The target is an HNH endonuclease from Acinetobacter.

Target sequence: MSYKLPKPGTHKAQLLVQLLNGNVVRNSKAKNDLDTANPATAMSQLRLDDHWDDLIERKRIPSKSSTGHDVYVKEYYMTAKTIMELKDSDPRIEKYLEHHRKS

Starting nanobody, numbered sequentially along the chain: QVKLEESGGGLVQAGGSLRLSCAASERISDGYIVAWFRQAPGAEREFVAVIFISDGSTYYADSVKGRFTISRDNAKVTVYLQMNNLKREDTAVYFCAVGSENSPIGASEYYDYWGQGTQVTVSS

Here is the predicted structure of the unmutated complex.
């Protein structure tokens, strides 16, 4: 499935811009917008509804909850290779990034 | 166990130019990337530019795009950062780092080898 660029100003768009800039997005299993049990989370929507899942790496990092229990923090990122391939193959990517720099 | 040594830093007037070098102790293999990061006093280390060793592809932070150029020599032992039209905001210690092309570009914790850094100071 071909990926879809989310509407500017949405949380999905903010996350995509972070990933395309080479940043690591971190999330916990707690009730955070990014990876809660709620299927409408912005990261889940970006990956599954907008078809970015094959281009986003996921990694679990062991951690502790505020009450001392073992939990995992999820990291999301795009590899350097993926970002460069996207910019080389799709001229909309750089334009999308430029649009978000104005905000 | 690649060792990296930066050089070429110094004091320069705003609008001026500097060229930094990052010398590796041995040829850097294909499948790696070499990046420049910088760290201003009291700030976190930030991404500046990256080059793919395999094909010479490059990527730049927005703050330096159009002013800085990263390149490598044909022996794949030295990476350069040409810095033009320098601004006071460019003042920092500049580090070169080597990591896998399968790592995120801008996350310093994913780079395996680091130089000691070279100071760049831009005066008004």
């Amino acid at each position: 499935m071909s990926y879809k660029l989310p509407k500017p100003g949405t949380h999905k768009a903010q996350l995509l811009v972070q990933l395309l800039n080479g940043n690591v997005v971190r999330n916990s299993k707690a009730k955070n917008d990014l990876d809660t049990a709620n299927p409408a989370t912005a990261m889940s929507q970006l990956r599954l509804d907008d078809h970015w899942d094959d281009l986003i790496e996921r990694k679990r990092i062991p951690s502790k909850s505020s009450t001392g229990h073992d939990v995992y923090v999820k990291e999301y990122y795009m590899t350097a290779k993926t970002i460069m391939e996207l910019k080389d193959s799709d001229p909309r990517i750089e334009k999308y990034l430029e649009h978000h720099r104005k905000s | 166990q690649v060792k990296l040594e930066e050089s070429g830093g110094g004091l320069v007037q705003a609008g001026g130019s500097l060229r930094l070098s990052c010398a590796a102790s041995e040829r850097i293999s294909d499948g790696y990337i070499v990046a420049w990061f910088r760290q201003a006093p009291g700030a976190e280390r930030e991404f500046v530019a990256v080059i793919f060793i395999s094909d010479g592809s490059t990527y730049y932070a927005d703050s330096v795009k159009g002013r800085f150029t990263i390149s490598r020599d044909n022996a794949k032992v030295t990476v350069y950062l040409q810095m033009n039209n320098l601004k006071r905001e460019d003042t920092a210690v500049y580090f070169c780092a080597v990591g896998s092309e399968n790592s995120p570009i801008g996350a310093s914790e994913y780079y395996d080898y680091w130089g000691q850094g070279t100071q760049v100071t831009v005066s008004s």

All structures and outcomes here are computed, so every statement about binding is a prediction rather than a measurement.

## Design 1: Y59S

What happens when the binder's CDR2 residue Tyr59 shrinks to serine?

Result: The mutation is expected to hurt. Tyrosine lies against the target's Met84 and Lys87 and hydrogen-bonds to the lysine, whereas serine only grazes Lys87, probably for lack of reach. Binder Ile105 also loses contact with target Ile83. The starting nanobody remains the reference.

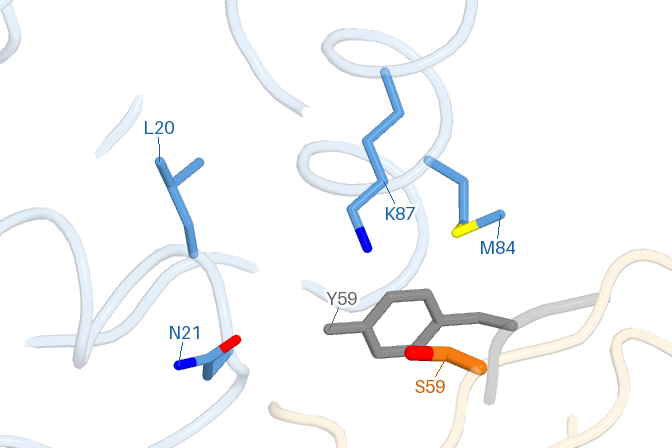
Y59S beside target Met84 and Lys87, with the old side chain gray, the new one orange and target residues blue. These views use one predicted model apiece and draw its polar contacts as dashes; the text counts only contacts that most of the models share.

## Design 2: S103L

How does leucine fare in place of Ser103 in CDR3?

Result: It is computed to be unfavorable and is dropped. The backbone hydrogen bond to target Ala80 survives, but binder Ile105 and Tyr110 lose their packing on target Ile83 and Tyr77, respectively. The extra bulk may shift the loop.

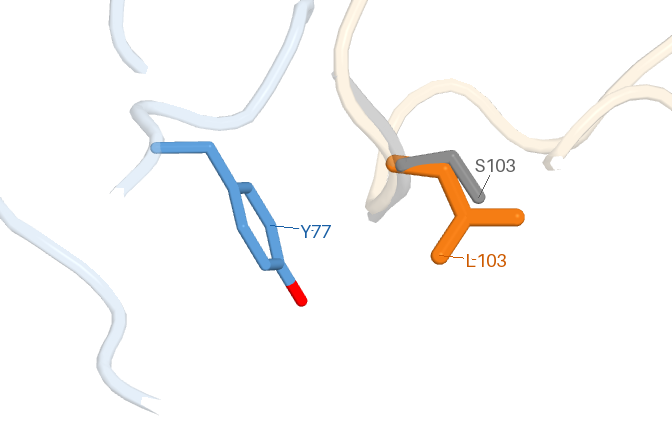
S103L near target Tyr77.

## Design 3: Y110W

What does tryptophan do at CDR3's Tyr110?

Result: This mutation is expected to hurt badly and is discarded. Tyrosine rests on target Val24 and Tyr77 and hydrogen-bonds to Glu75. With tryptophan, no reliable binding arrangement emerges, so a poor fit of the larger ring is only an inference.

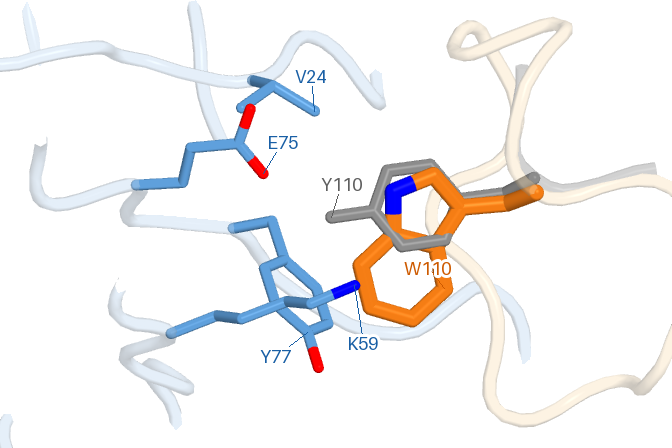
Y110W with target Val24, Lys59, Glu75 and Tyr77.

## Design 4: P104N

What follows if CDR3's Pro104 becomes asparagine?

Result: The change is computed to be strongly unfavorable, and proline stays. Its ring sits against target Val24 and Tyr77, while the asparagine variant cannot be placed with confidence. Proline plausibly supplies both a nonpolar surface and a constrained backbone.

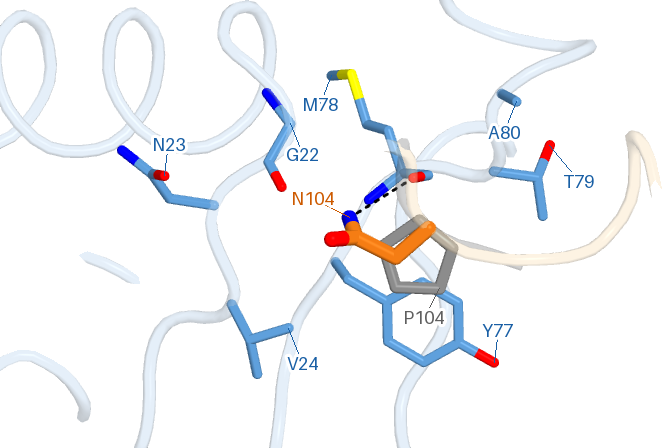
P104N among target Val24, Tyr77 and neighboring residues.

## Design 5: S57H

Does histidine at CDR2's Ser57 make a difference?

Result: It is expected to be neutral, so the reference stands. Serine only brushes target Met84, whereas histidine packs against Met84 and Asp88 and hydrogen-bonds to the aspartate. The added contacts do not explain the unchanged outcome.

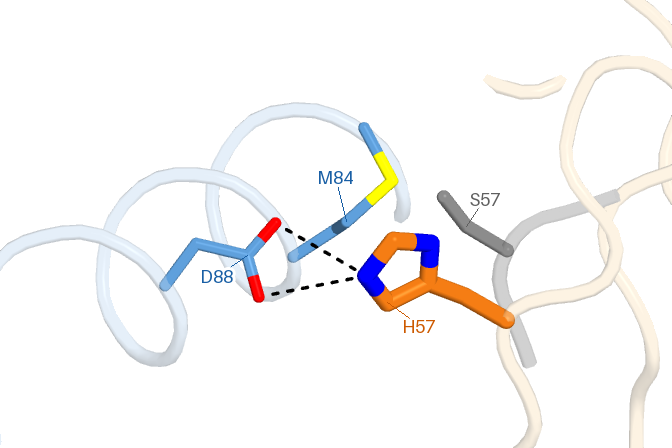
S57H beside target Met84 and Asp88.

## Design 6: E101D

What if CDR3's Glu101 is shortened to aspartate?

Result: Shortening is expected to hurt, and glutamate stays. Aspartate packs on target Lys81 and makes backbone hydrogen bonds with Ala80 and Lys81, but loses glutamate's salt bridge to the lysine. The same charge on a shorter arm probably reaches less well.

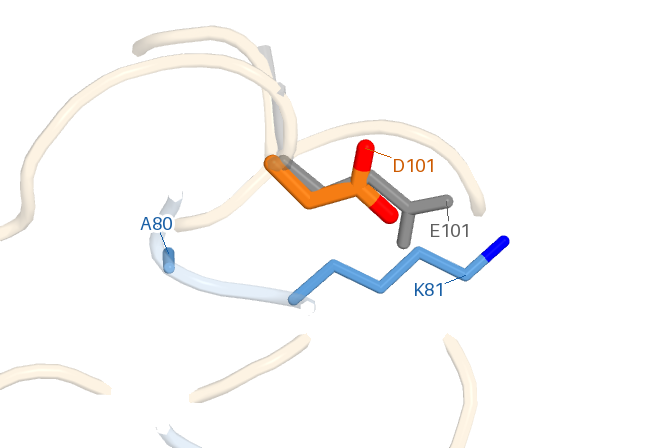
E101D with target Ala80 and Lys81.

## Design 7: G106A

What comes of replacing CDR3's Gly106 with alanine?

Result: The mutation is computed to be favorable and is carried into a new reference. Alanine keeps the backbone hydrogen bond to target Gly22 and adds packing against Gly22 and Asn23. Binder Ile105 gains a backbone hydrogen bond to Gly22, while binder Tyr59 trades packing on target Met84 for a hydrogen bond to Asn21. The methyl group may both fill space and steady the loop.

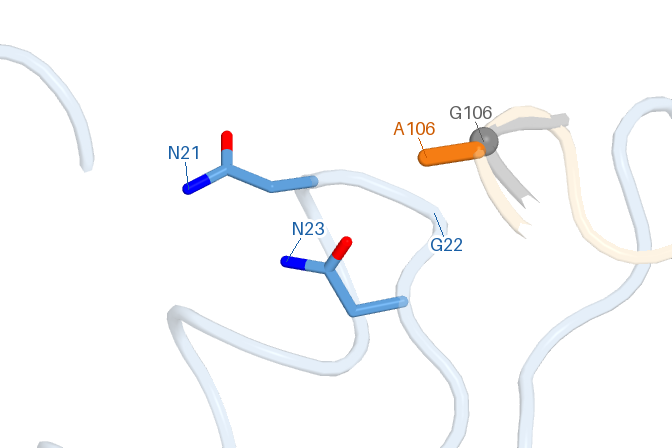
G106A against target Asn21, Gly22 and Asn23.

## Design 8: S57L, E101D, P104R

How do S57L in CDR2 and E101D and P104R in CDR3 fare together?

Result: The combination is expected to hurt severely, and none of it is kept. In the reference, these positions contact target Met84, Ala80 with Lys81, and Val24 with Tyr77, respectively. The variant yields no dependable model of the complex. Losing proline is a suspect, given design 4, but no single mutation can be blamed.

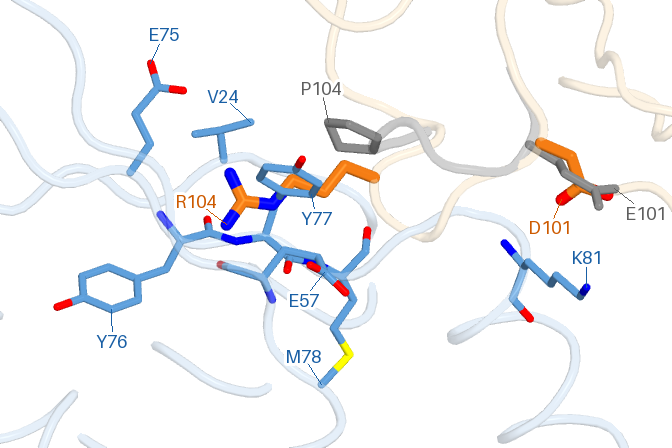
E101D and P104R laid onto the earlier design's pose, near target Val24, Tyr77 and Lys81.

## Design 9: N102D

What does a negative charge do at CDR3's Asn102?

Result: It is computed to be unfavorable and is set aside. Asparagine lightly touches target Tyr77, Thr79 and Lys81, and aspartate grazes only Tyr77 and Thr79. Next door, binder Glu101 loses its packing and salt bridge with Lys81, perhaps because the adjacent acids repel.

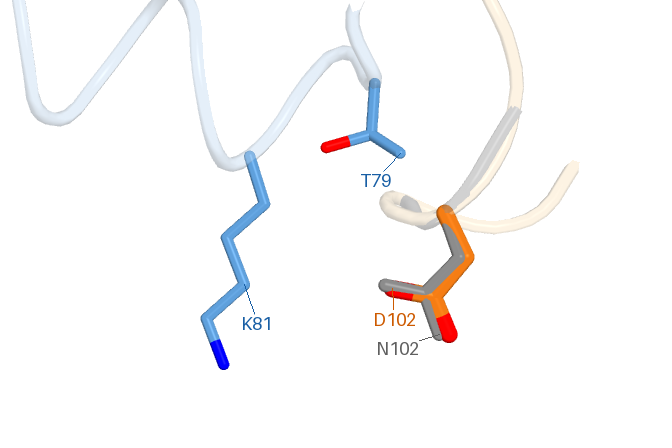
N102D near target Thr79 and Lys81.

## Design 10: G99A, N102D, I105F

What happens when G99A, N102D and I105F enter CDR3 together?

Result: The set is expected to help, and all three mutations join the reference. Phe105 retains isoleucine's contacts with target Gly22, Ala80 and Ile83 and extends its packing to Asn21 and Gly22. Position 99 still has no consistent contact, and Asp102 remains peripheral. Binder Glu101 again loses its packing and salt bridge with target Lys81, and binder Tyr59 its hydrogen bond to Asn21. The broad ring is a plausible source of the gain, but this design cannot separate it from the other changes.

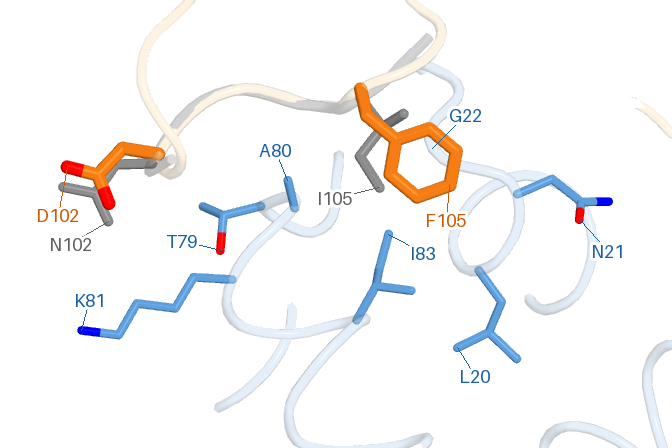
I105F and N102D with target Asn21, Gly22, Ala80, Lys81 and Ile83.

## Design 11: D55S

How does serine compare with Asp55 in CDR2?

Result: Serine is computed to be favorable, making this the reference. Aspartate sits near the target's likewise negative Asp88, while serine merely brushes Met84. Relief of charge repulsion is the likely reason.

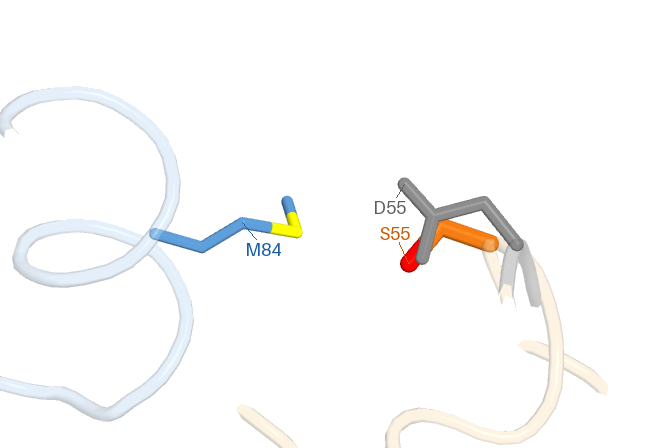
D55S near target Met84.

## Design 12: I33D

What if CDR1's Ile33 becomes aspartate?

Result: A large unfavorable effect is computed, so isoleucine stays. It packs against target Ala80, which aspartate hardly reaches, although binder Glu101 regains packing on Lys81. Putting a charge against a nonpolar surface probably costs more than the lost contact alone.

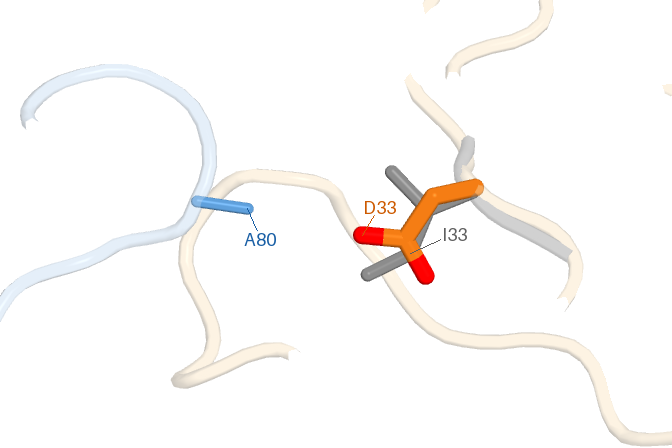
I33D beside target Ala80.

## Design 13: S55L

Does leucine at CDR2's Ser55 change the prediction?

Result: It is expected neither to help nor to hurt, and serine is retained. Leucine turns a glancing contact with target Met84 into real packing. That both uncharged residues fare alike suggests that removing the acid is what counts.

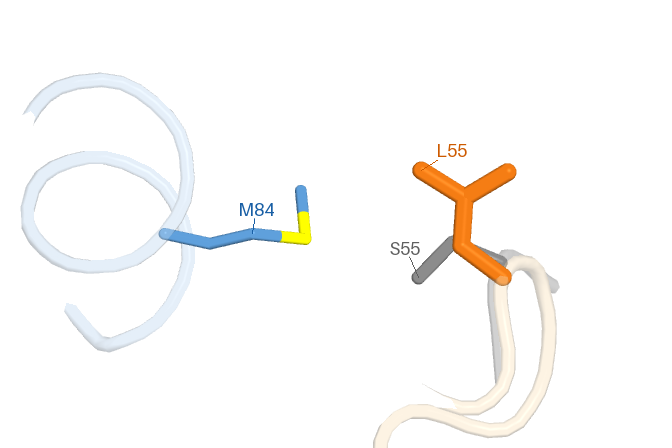
S55L beside target Met84.

## Design 14: S103E, F105I, Y110F

What do S103E, F105I and Y110F do jointly in CDR3?

Result: Together they are expected to hurt greatly and are discarded. Glu103 keeps the backbone hydrogen bond to target Ala80, but Ile105 holds only Ala80, losing phenylalanine's other contacts. Phe110 has no hydroxyl to bond with target Glu75 and slips off Val24 and Tyr77. Binder Glu101 gains packing on Lys81. The loop seems to loosen broadly, with no cause isolated.

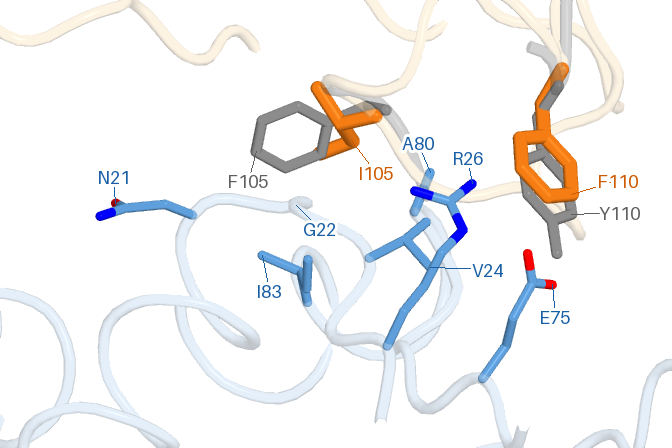
F105I and Y110F with target Gly22, Val24, Glu75, Ala80 and Ile83.

## Design 15: E109W

How does tryptophan fare at CDR3's Glu109?

Result: The swap is computed to be about neutral and is not adopted. Glutamate forms a salt bridge with target Arg26 but lies near the negative Glu75. Tryptophan packs on Val24, Arg26 and Glu75 and hydrogen-bonds to Glu75, while binder Ala106 gains packing on target Asn23. These gains may simply offset the lost salt bridge.

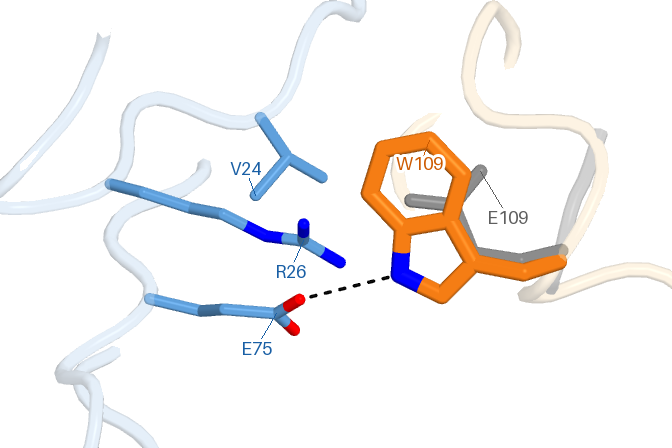
E109W with target Val24, Arg26 and Glu75.

## Design 16: S57Y

What about tyrosine at CDR2's Ser57?

Result: No real change is expected, and serine stays. Serine already packs on target Met84 in this reference, and tyrosine adds packing and a hydrogen bond with Asp88. As with histidine, reaching Asp88 brings no predicted benefit.

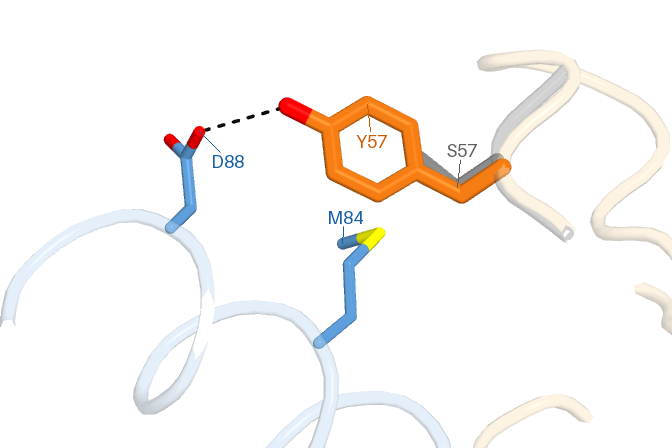
S57Y beside target Met84 and Asp88.

## Design 17: F52Y

What does adding a hydroxyl to CDR2's Phe52 do?

Result: The computed effect is neutral, leaving the reference unchanged. Both rings rest on target Ala80 and Met84. Tyrosine adds a hydrogen bond to Ala80's backbone, and binder Lys65 gains packing on target Arg101. The new bond may only repay the cost of taking the hydroxyl out of water.

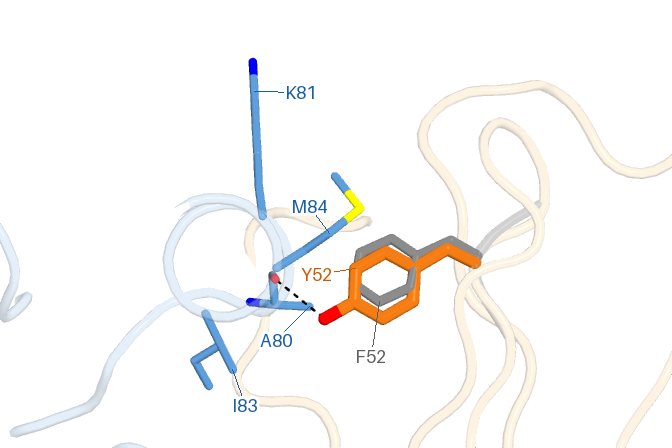
F52Y with target Ala80, Lys81, Ile83 and Met84.

## Design 18: F105L

How does leucine compare with Phe105 in CDR3?

Result: Leucine is expected to hurt, so phenylalanine stays. The smaller side chain still packs on target Gly22, Ala80 and Ile83, but contact with Asn21 and the backbone hydrogen bond to Gly22 disappear. This patch appears to suit a broad, flat ring.

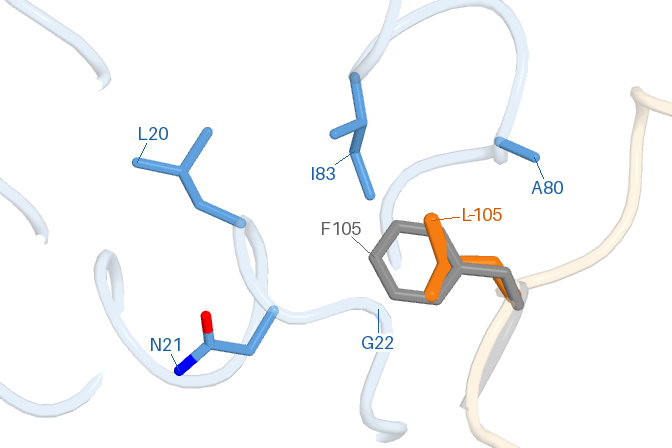
F105L with target Asn21, Gly22, Ala80 and Ile83.

## What this target wants

Design 11 is the best overall, carrying D55S, G99A, N102D, I105F and G106A. It is computed to be far more favorable than the start, with a confidently modelled interface.

Final sequence: QVKLEESGGGLVQAGGSLRLSCAASERISDGYIVAWFRQAPGAEREFVAVIFISSGSTYYADSVKGRFTISRDNAKVTVYLQMNNLKREDTAVYFCAVASEDSPFAASEYYDYWGQGTQVTVSS

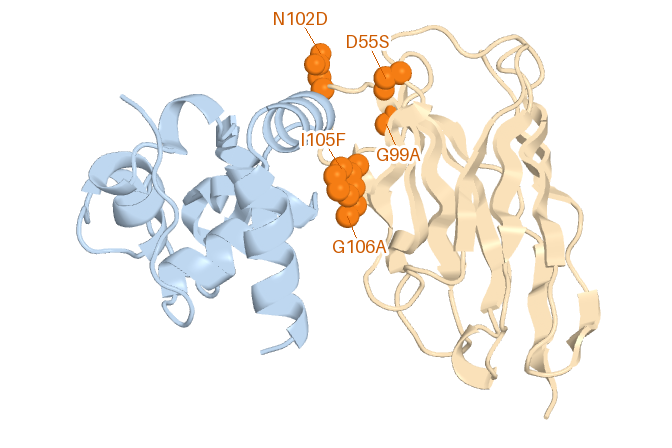
The final complex, with the target pale blue, the binder pale orange and side chains that differ from the start as orange spheres.

The predictions favor a close-fitting CDR3. Binder Pro104 and Tyr110 cover target Val24 and Tyr77, with the tyrosine hydroxyl reaching Glu75. Phenylalanine at 105 spans target Asn21, Gly22, Ala80 and Ile83, and alanine at 106 nestles against Gly22. Backbone hydrogen bonds to target Gly22, Ala80 and Lys81 anchor the loop, where serine is preferred to leucine at 103 and glutamate to aspartate at 101.

Along the target's Ala80–Lys87 helix, they favor nonpolar Ile33, an aromatic ring at 52, tyrosine at 59 and an uncharged residue at 55. Framework Asp62 and Lys65 form salt bridges with target Arg101 and Glu94, though their importance is untested.

The changes to avoid are acids at binder positions 33 and 55, loss of Pro104, tryptophan at 110, and smaller side chains at 59 or 105. The extra contacts tried at 52, 55, 57 and 109 are tolerated but bring no predicted gain.